Designing an antibody Fv against an acidic face of a biotin attachment protein

This site on a biotin attachment protein from Alphaproteobacteria mixes exposed carboxylates with small hydrophobic patches. A binder has to cover the greasy parts while compensating any acid it takes out of water. All structures and outcomes here are computed predictions, untested by experiment.

Target: MNMFDIKLTKLGQTMEEGTVTAWFRTVGERFEVGDPLYECETEKALTEVEATRAGILREILVSDGDVVEVGTVIARADEVD

Starting Fv: VH: EVQLVQSGAEVKKPGSSVKVSCKASGGIFKYYTMSWVRQAPGQGLEWMGGISLIRGTANYAQKFQGRVTITADESTSTAYMELSSLRSEDTAVYYCARKDIVSPIPVDSWGQGTLVTVSS VL: NFMLTQPHSVSESPGKTVTISCTRSSGNERLLRVYWYQQRPGSAPTTVIYRNDKRPSGVPDRFSGSIDSSSNSASLTISGLKTEDEADYYCQSRVFGKGIYVFGGGTKLTVL

Predicted structure:
């Protein structure tokens, strides 16, 4: 079973960091392309981020107390075909 | 069925420090964000700070910055709040509260509260 | 940062409807991600509304929350008031990008 990283997405041209404030899937739950996956908070907005790959969520690596840079690995998932 | 059990009441002198513990049972401690909230007699709730257990990140309300330290010990599933340079105004009930990071509900368990009395 | 202002007290009769406001004190930024807590005397608080308008399991549907962007405020509405609803109510919101929270001053609800 191959795993892939889910990284904090750049949501605006000036975004350098953000916080994951909610997850819309639980650990072990399958998600599909286009599903709401997490909520990201920046200094300017709250944004719902959709999955760009299908997968099974395996590990969450940040919480709503963590301000992290764009590109930080925030979760890991198993590949699905 | 997460339970948060806090340490017992304390009486402290001005200028000293207090460290309150909050032991969690049930759930997976690693995935918690633990907050500390206090309430002085007859007063409202006041958010002091919190800690993300995944990364060990602590955040503090500006009022308490420099006097409060929030830590956690994953091996014992226990969070701690230490408040230093105590004054009589710090007399309050101190609550811990937890949020599971896989749930949008920010607080679904509260500890029973710990009374800290600061008097000479 | 900002303050959340609530009325100090509200009262209403059993069976009626009450609305408790929570207003952000300053700025043009929108009030989002509001939470409401109920606290009965001698007890720890409990969550009655999260994420603006959602109820945790076990909270009656007569509790509802809303956001009013024109007044930069949130409201907790309790319909069909019961004497058991007599409690203190607090709103709470997050400070964007800081990982910190702010409580409102609290509202004492009396059910006459």
């Amino acid at each position: 079973m191959n795993m892939f990283d889910i990284k904090l997405t750049k949501l605006g041209q000036t975004m350098e960091e953000g916080t994951v404030t909610a997850w819309f899937r639980t650990v072990g739950e399958r998600f599909e392309v286009g599903d709401p996956l997490y909520e990201c908070e920046t200094e300017k907005a709250l944004t719902e981020v959709e999955a760009t790959r299908a997968g099974i969520l395996r590990e969450i690596l940040v919480s709503d107390g963590d301000v992290v840079e764009v590109g930080t690995v925030i979760a890991r998932a198993d590949e699905v075909d | 069925e997460v339970q948060l059990v806090q340490s017992g009441a304390e009486v402290k002198k001005p200028g000293s420090s207090v460290k309150v513990s909050c032991k969690a049972s049930g759930g997976i401690f690693k995935y918690y964000t633990m907050s500390w909230v206090r309430q002085a007699p007859g007063q409202g709730l006041e958010w002091m700070g919190g800690i993300s257990l995944i990364r060990g990140t602590a955040n503090y309300a500006q009022k308490f910055q420099g006097r409060v330290t929030i830590t956690a010990d994953e091996s014992t599933s226990t969070a701690y709040m230490e408040l230093s340079s105590l004054r009589s105004e710090d007399t309050a009930v101190y609550y811990c509260a937890r949020k599971d990071i896989v749930s949008p509900i920010p607080v679904d368990s509260w500890g029973q509260g710990t009374l800290v009395t600061v008097s000479s | 940062n900002f303050m959340l202002t609530q009325p100090h007290s509200v009262s209403e009769s059993p069976g009626k409807t009450v609305t408790i406001s929570c207003t952000r004190s300053s700025g043009n930024e929108r009030l989002l991600r509001v939470y409401w807590y109920q606290q009965r005397p001698g007890s720890a608080p409990t969550t009655v509304i999260y994420r603006n308008d959602k109820r945790p399991s076990g909270v009656p549907d007569r509790f509802s929350g809303s956001i009013d962007s024109s007044s930069n405020s949130a409201s907790l509405t309790i319909s069909g008031l019961k004497t058991e609803d007599e409690a203190d109510y607090y709103c709470q919101s997050r400070v964007f990008g800081k990982g910190i929270y702010v409580f409102g001053g609290g509202t004492k609800l009396t059910v006459l």

Binder residues are marked HC (heavy chain) or LC (light chain), and unmarked residues are the target's. Numbering is sequential along each chain. The template is the best design so far, initially the starting Fv.

1. HC Tyr31 goes to Ile, HC Asn59 to Leu and HC Val102 to Arg. The tyrosine and valine rest on Ile60, and the asparagine hydrogen-bonds to the Gly65 backbone. With these mutations, the binder is expected to bind less tightly. All three contacts fade, which probably explains it, and the arginine only grazes Trp23 and Thr26.

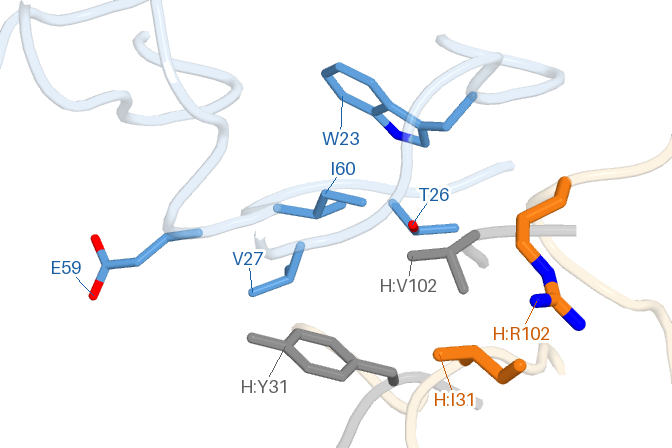
HC Val102 to Arg and HC Tyr31 to Ile, with old side chains gray, new ones orange, and target residues including Trp23, Thr26 and Ile60 blue. Dashes in these pictures mark polar contacts in a single prediction; some don't hold up in repeat predictions, and the text doesn't count them.

2. LC Arg33, which contacts Thr21 and Leu46 and pairs with Glu39, goes to Ser. LC Tyr101, hydrogen-bonded to Asp64, goes to Trp. In this binder, the pair has little predicted effect on binding. The tryptophan loses Asp64, but the serine hydrogen-bonds to Glu41 and LC Arg51 settles against Glu39, perhaps compensating.

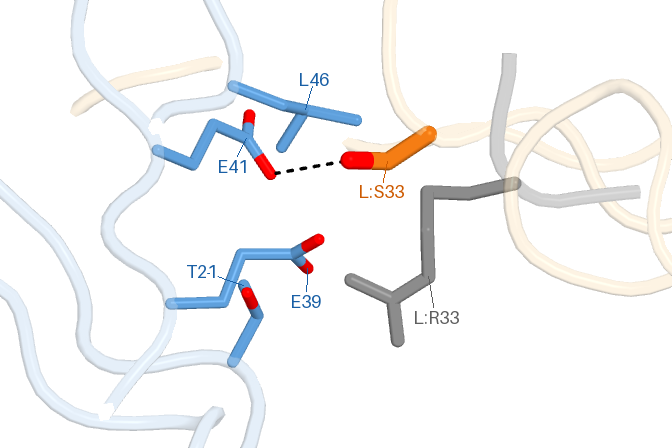
LC Arg33 to Ser, with Thr21, Glu39, Glu41 and Leu46.

3. HC Thr33, hydrogen-bonded to Ser63 and Asp64, goes to His. LC Gly97, which skims Glu41 and Val67, goes to Leu. There is reason to expect stronger binding, and this becomes the template. The histidine lies against Asp64, while the leucine covers Gly18 and Glu41 through Glu43, its backbone hydrogen-bonding to Glu41. Either mutation could be responsible.

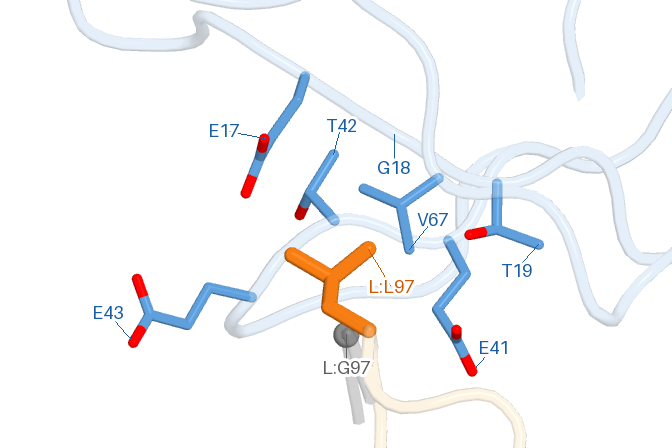
LC Gly97 to Leu, with Gly18 and Glu41 through Glu43.

4. HC Arg55 (against Val62 and Asp66) goes to Tyr, LC Glu29 (brushing Lys44) to Arg, and LC Arg33 (on Glu39 and Leu46) to Tyr. The binder is expected to bind less tightly. LC Arg29 gains a salt bridge to Glu43, but the tyrosines give up Val62 and the Glu39 bridge, which may cost more.

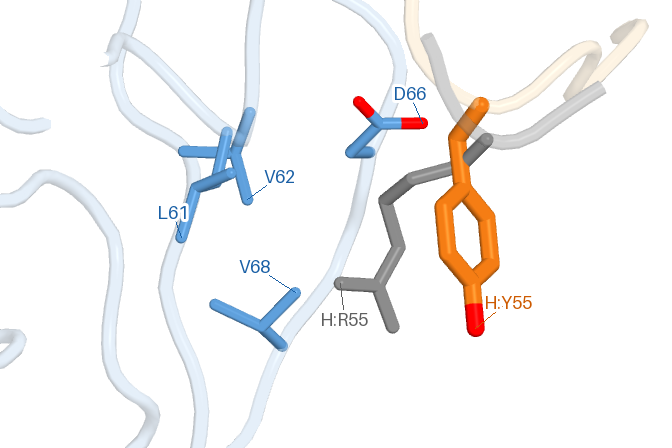
HC Arg55 to Tyr, with Val62 and Asp66.

5. HC Ser52, hydrogen-bonded to Asp66, goes to Asn, and LC Leu97, covering Gly18 and Glu41 through Glu43, goes to Ser. Predicted binding hardly changes. The asparagine keeps Asp66 and adds a bond to the Asp64 backbone, while the serine makes no lasting contact. Either the effects cancel or the leucine's packing matters less than it appears to.

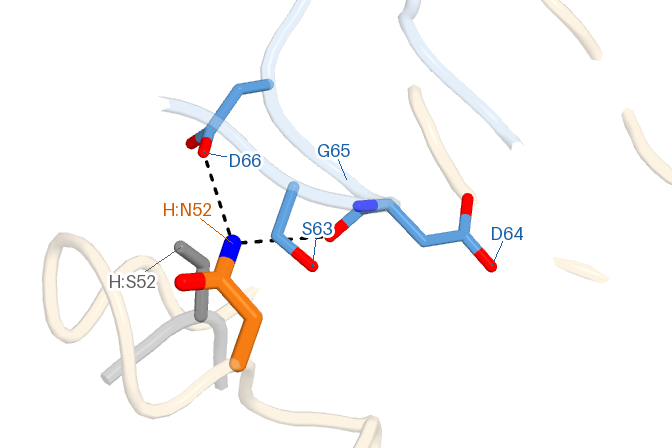
HC Ser52 to Asn, with Ser63 through Asp66.

6. HC Ile54 (on Ile60, Leu61 and Val62) goes to Lys, HC Asn59 (bonded to Gly65) to Tyr, and LC Gly99 (grazing Gly65) to Lys. There is reason to expect much weaker binding. The complex cannot be placed reliably, so there are no contacts to interpret. Putting a charge against a hydrophobic patch is one plausible cause.

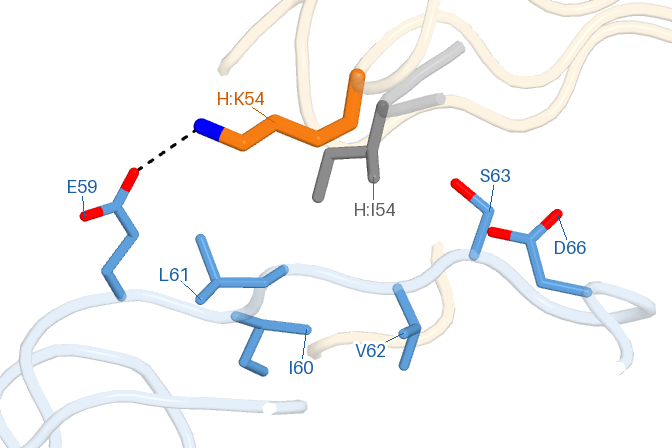
HC Ile54 to Lys, with Ile60, Leu61 and Val62.

7. LC Glu29, just reaching Lys44, goes to Phe, and LC Phe96, against Glu41 and Leu46, goes to Arg. The binder is expected to bind about as tightly. The new phenylalanine finds no steady partner. The arginine lies along Glu41 through Glu43 and hydrogen-bonds to the Thr42 and Ala45 backbones, possibly an even trade for aromatic packing.

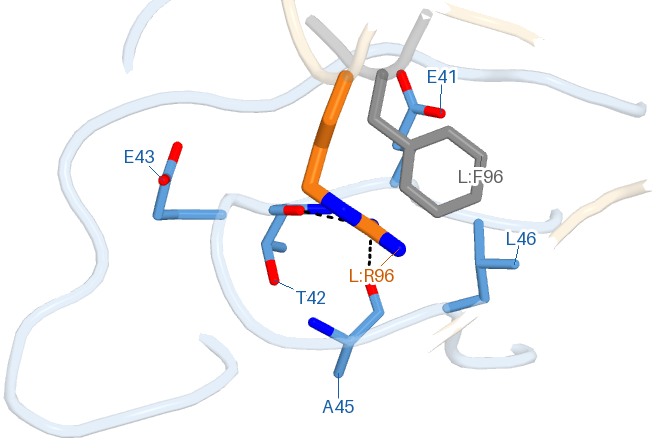
LC Phe96 to Arg, with Glu41, Thr42, Glu43 and Ala45.

8. HC His33, against Asp64, goes to Tyr, and HC Ile54, on Ile60 through Val62, goes to Trp. Together they are predicted to impair binding severely. The tyrosine touches Asp64 and Gly65, the tryptophan holds only Leu61, and HC Thr57 and HC Asn59 lose their hydrogen bonds to Asp66 and Gly65. The larger rings probably crowd this loop.

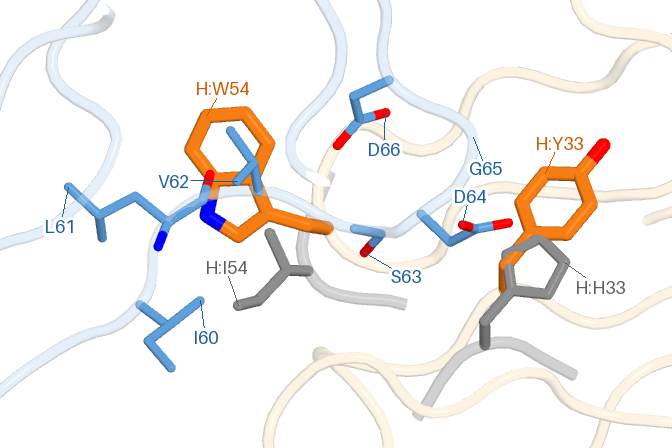
HC Ile54 to Trp and HC His33 to Tyr, with Ile60 through Asp66.

9. HC Ser52, bonded to Asp66, again goes to Asn, while LC Leu97, on Gly18 and Glu41 through Glu43, goes to Phe. Binding is expected to be neither stronger nor weaker. The asparagine behaves as in round 5, and the ring covers Glu17, Gly18, Thr42 and Glu43, suggesting room for varied side chains.

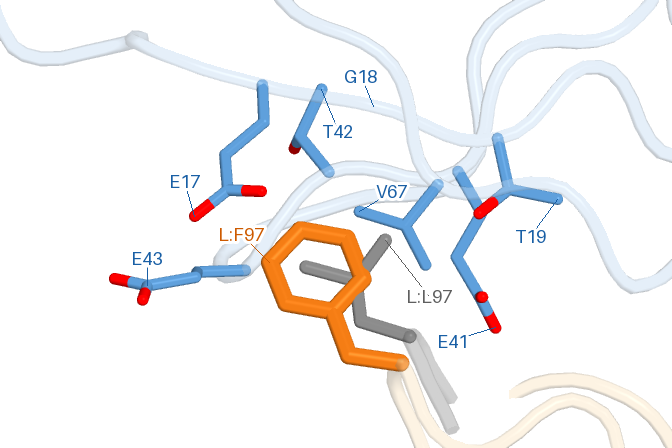
LC Leu97 to Phe, with Glu17, Gly18, Thr42 and Glu43.

10. HC Ile54 (on Ile60 through Val62) goes to Trp, and HC Arg55 (on Val62 and Asp66) to Ile. With both, the binder is expected to bind less tightly. The tryptophan retains only Leu61, the isoleucine only Val62, and HC Thr57 loses Asp66. The resemblance to round 8 suggests that tryptophan fits poorly.

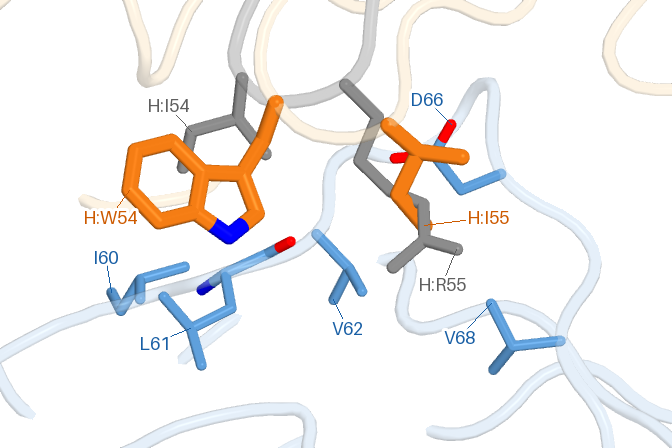
HC Ile54 to Trp and HC Arg55 to Ile, with Ile60 through Val62 and Asp66.

11. HC His33, against Asp64, goes to Asn, and LC Leu97, on Gly18 and Glu41 through Glu43, goes to Thr. These have little effect on modelled binding. The asparagine stays on Asp64 and bonds to its backbone, while the threonine keeps only Glu43. Leucine again seems replaceable.

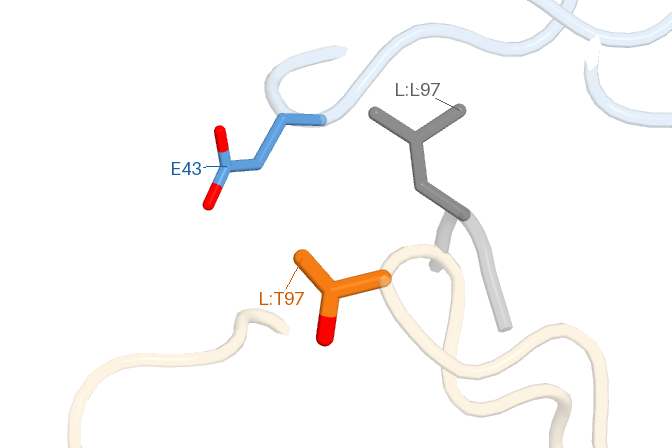
LC Leu97 to Thr beside Glu43, with the old binder overlaid on the new pose.

12. HC Pro104, resting on Phe24, goes to Val, and LC Arg30, skimming Glu43, goes to Ile. There is reason to expect stronger binding, and both enter the template. The valine also rests on Phe24, and the isoleucine has no lasting partner, so the contacts do not explain the gain.

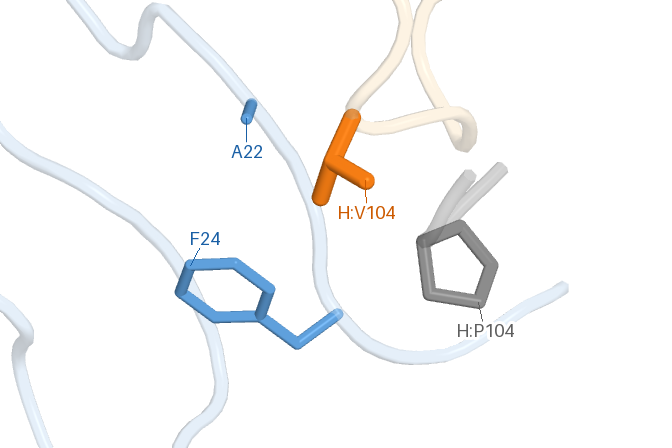
HC Pro104 to Val beside Ala22 and Phe24, with the old binder overlaid on the new pose.

13. HC Ser52, here hydrogen-bonded to Ser63 and Asp66, goes to Thr, and LC Arg33, on Glu39 and Leu46, goes to Ser. The binder is expected to bind less tightly. The threonine loses the Asp66 bond, the serine loses Glu39, and HC Ile101 loses a backbone bond to Trp23. Since round 2 tolerates this serine, threonine's extra methyl is the likelier cause.

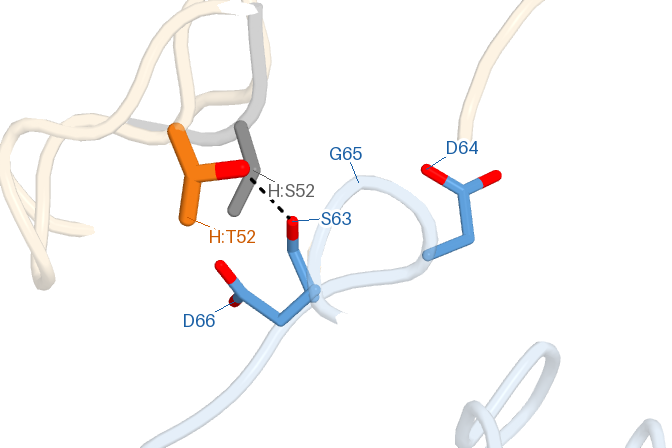
HC Ser52 to Thr, with Ser63 through Asp66.

14. HC Lys99 goes to Leu and LC Arg94 to Ser. Both originals form salt bridges with Asp64, the lysine also bonding to the Thr21 backbone and the arginine pairing with Glu41. The mutations are predicted to impair binding greatly. Those interactions vanish and the Fv shifts, probably because the acids lose their countercharges.

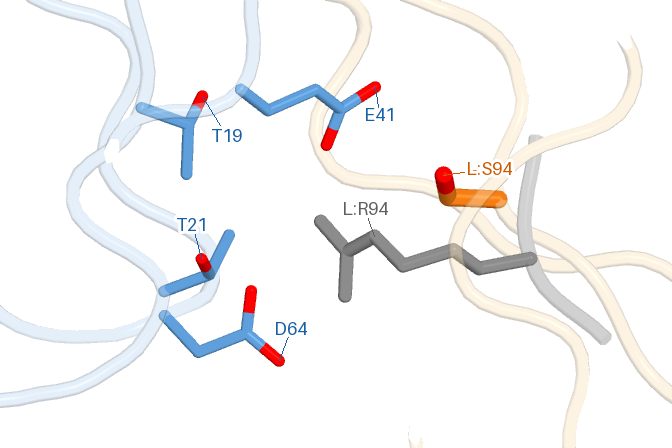
LC Arg94 to Ser, with Glu41 and Asp64.

15. HC Ile54 (on Ile60 through Val62) goes to Leu, and LC Arg33 (on Glu39 and Leu46) to Phe. There is reason to expect weaker binding. Leucine touches the same residues, while the ring lies on Thr21 and Leu46 without the Glu39 bridge. Round 2 manages without that bridge, so leucine's shape or the ring's bulk may be to blame.

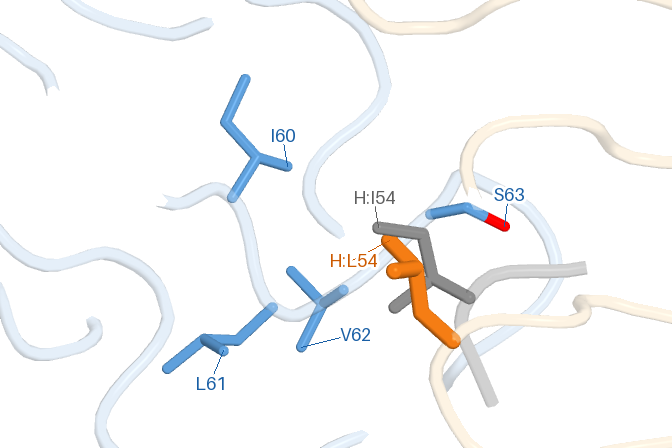
HC Ile54 to Leu, with Ile60 through Ser63.

16. HC Ser52, hydrogen-bonded to Ser63 and Asp66, goes to Ala, and HC Asn59, bonded to the Gly65 backbone, goes to Val. The binder is expected to bind less tightly. Both replacements merely brush the loop, and neither side chain can hydrogen-bond, which likely accounts for the loss.

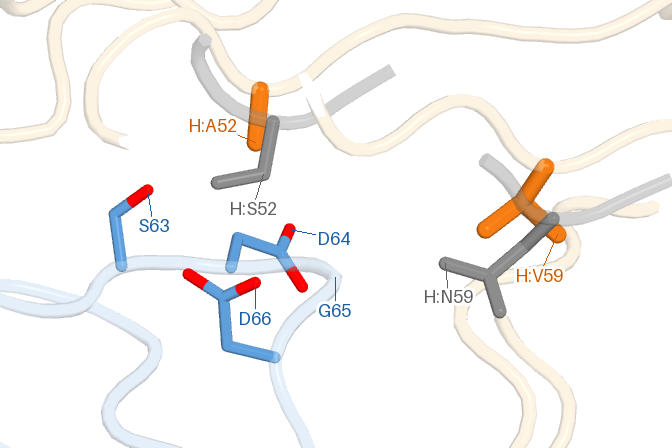
HC Ser52 to Ala and HC Asn59 to Val, with Ser63 through Asp66.

17. HC Asp100 (no steady contact) goes to Pro, LC Arg33 (on Glu39 and Leu46) to Ser, and LC Phe96 (on Glu41 and Glu43 through Leu46) to Leu. Together they improve predicted binding and are kept. The serine only grazes Leu46, and the leucine retains Glu41. The proline has no steady partner either, but HC Ser103 gains a backbone bond to Trp23 and takes over Phe24 from HC Val104. Proline may shape that loop, and removing an acid may suit this acidic target, though neither effect is isolated.

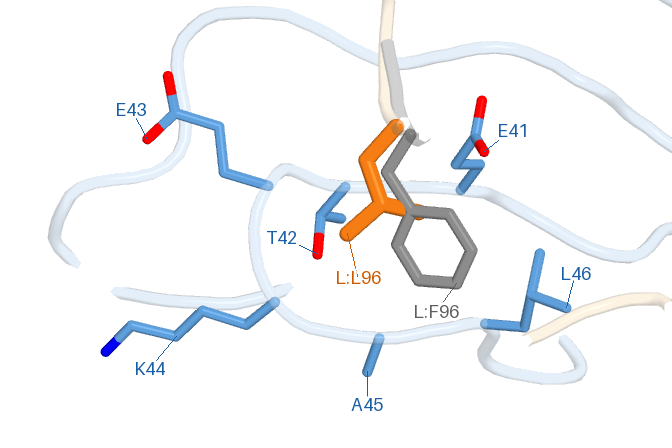
LC Phe96 to Leu, with Glu41 through Leu46.

The best design combines rounds 3, 12 and 17 and is predicted to bind far better than the start: VH: EVQLVQSGAEVKKPGSSVKVSCKASGGIFKYYHMSWVRQAPGQGLEWMGGISLIRGTANYAQKFQGRVTITADESTSTAYMELSSLRSEDTAVYYCARKPIVSVIPVDSWGQGTLVTVSS VL: NFMLTQPHSVSESPGKTVTISCTRSSGNEILLSVYWYQQRPGSAPTTVIYRNDKRPSGVPDRFSGSIDSSSNSASLTISGLKTEDEADYYCQSRVLLKGIYVFGGGTKLTVL

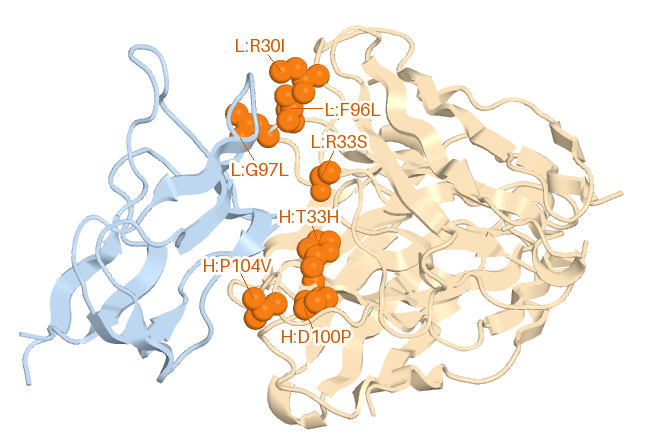
The final complex, with the target pale blue, the binder pale orange and side chains changed from the start as orange spheres.

So what does this target want? The predictions favor positive charges at HC Lys99 and LC Arg94, facing Asp64 and Glu41. Along Ser63 through Asp66 they favor compact hydrogen-bonding side chains: Ser or Asn at HC 52, with HC Thr57 and HC Asn59. The Ile60 to Val62 patch appears best served by HC Ile54, with HC Arg55 alongside. The best design also pairs its HC 101 and 103 backbone with Trp23 and carries HC Pro100, HC Val104 and LC Ile30.

There is more latitude elsewhere. HC 33 accepts His or Asn, LC 33 Arg or Ser, LC 96 Phe, Arg or Leu, and LC 97 Leu, Phe, Ser or Thr. Because the mutations come in groups, individual roles remain inferences. Still, the predictions argue against removing both central positive charges, putting charge or bulk at HC 54, stripping the hydrogen bonds from HC 52 and 59, or placing Tyr or Phe at LC 33.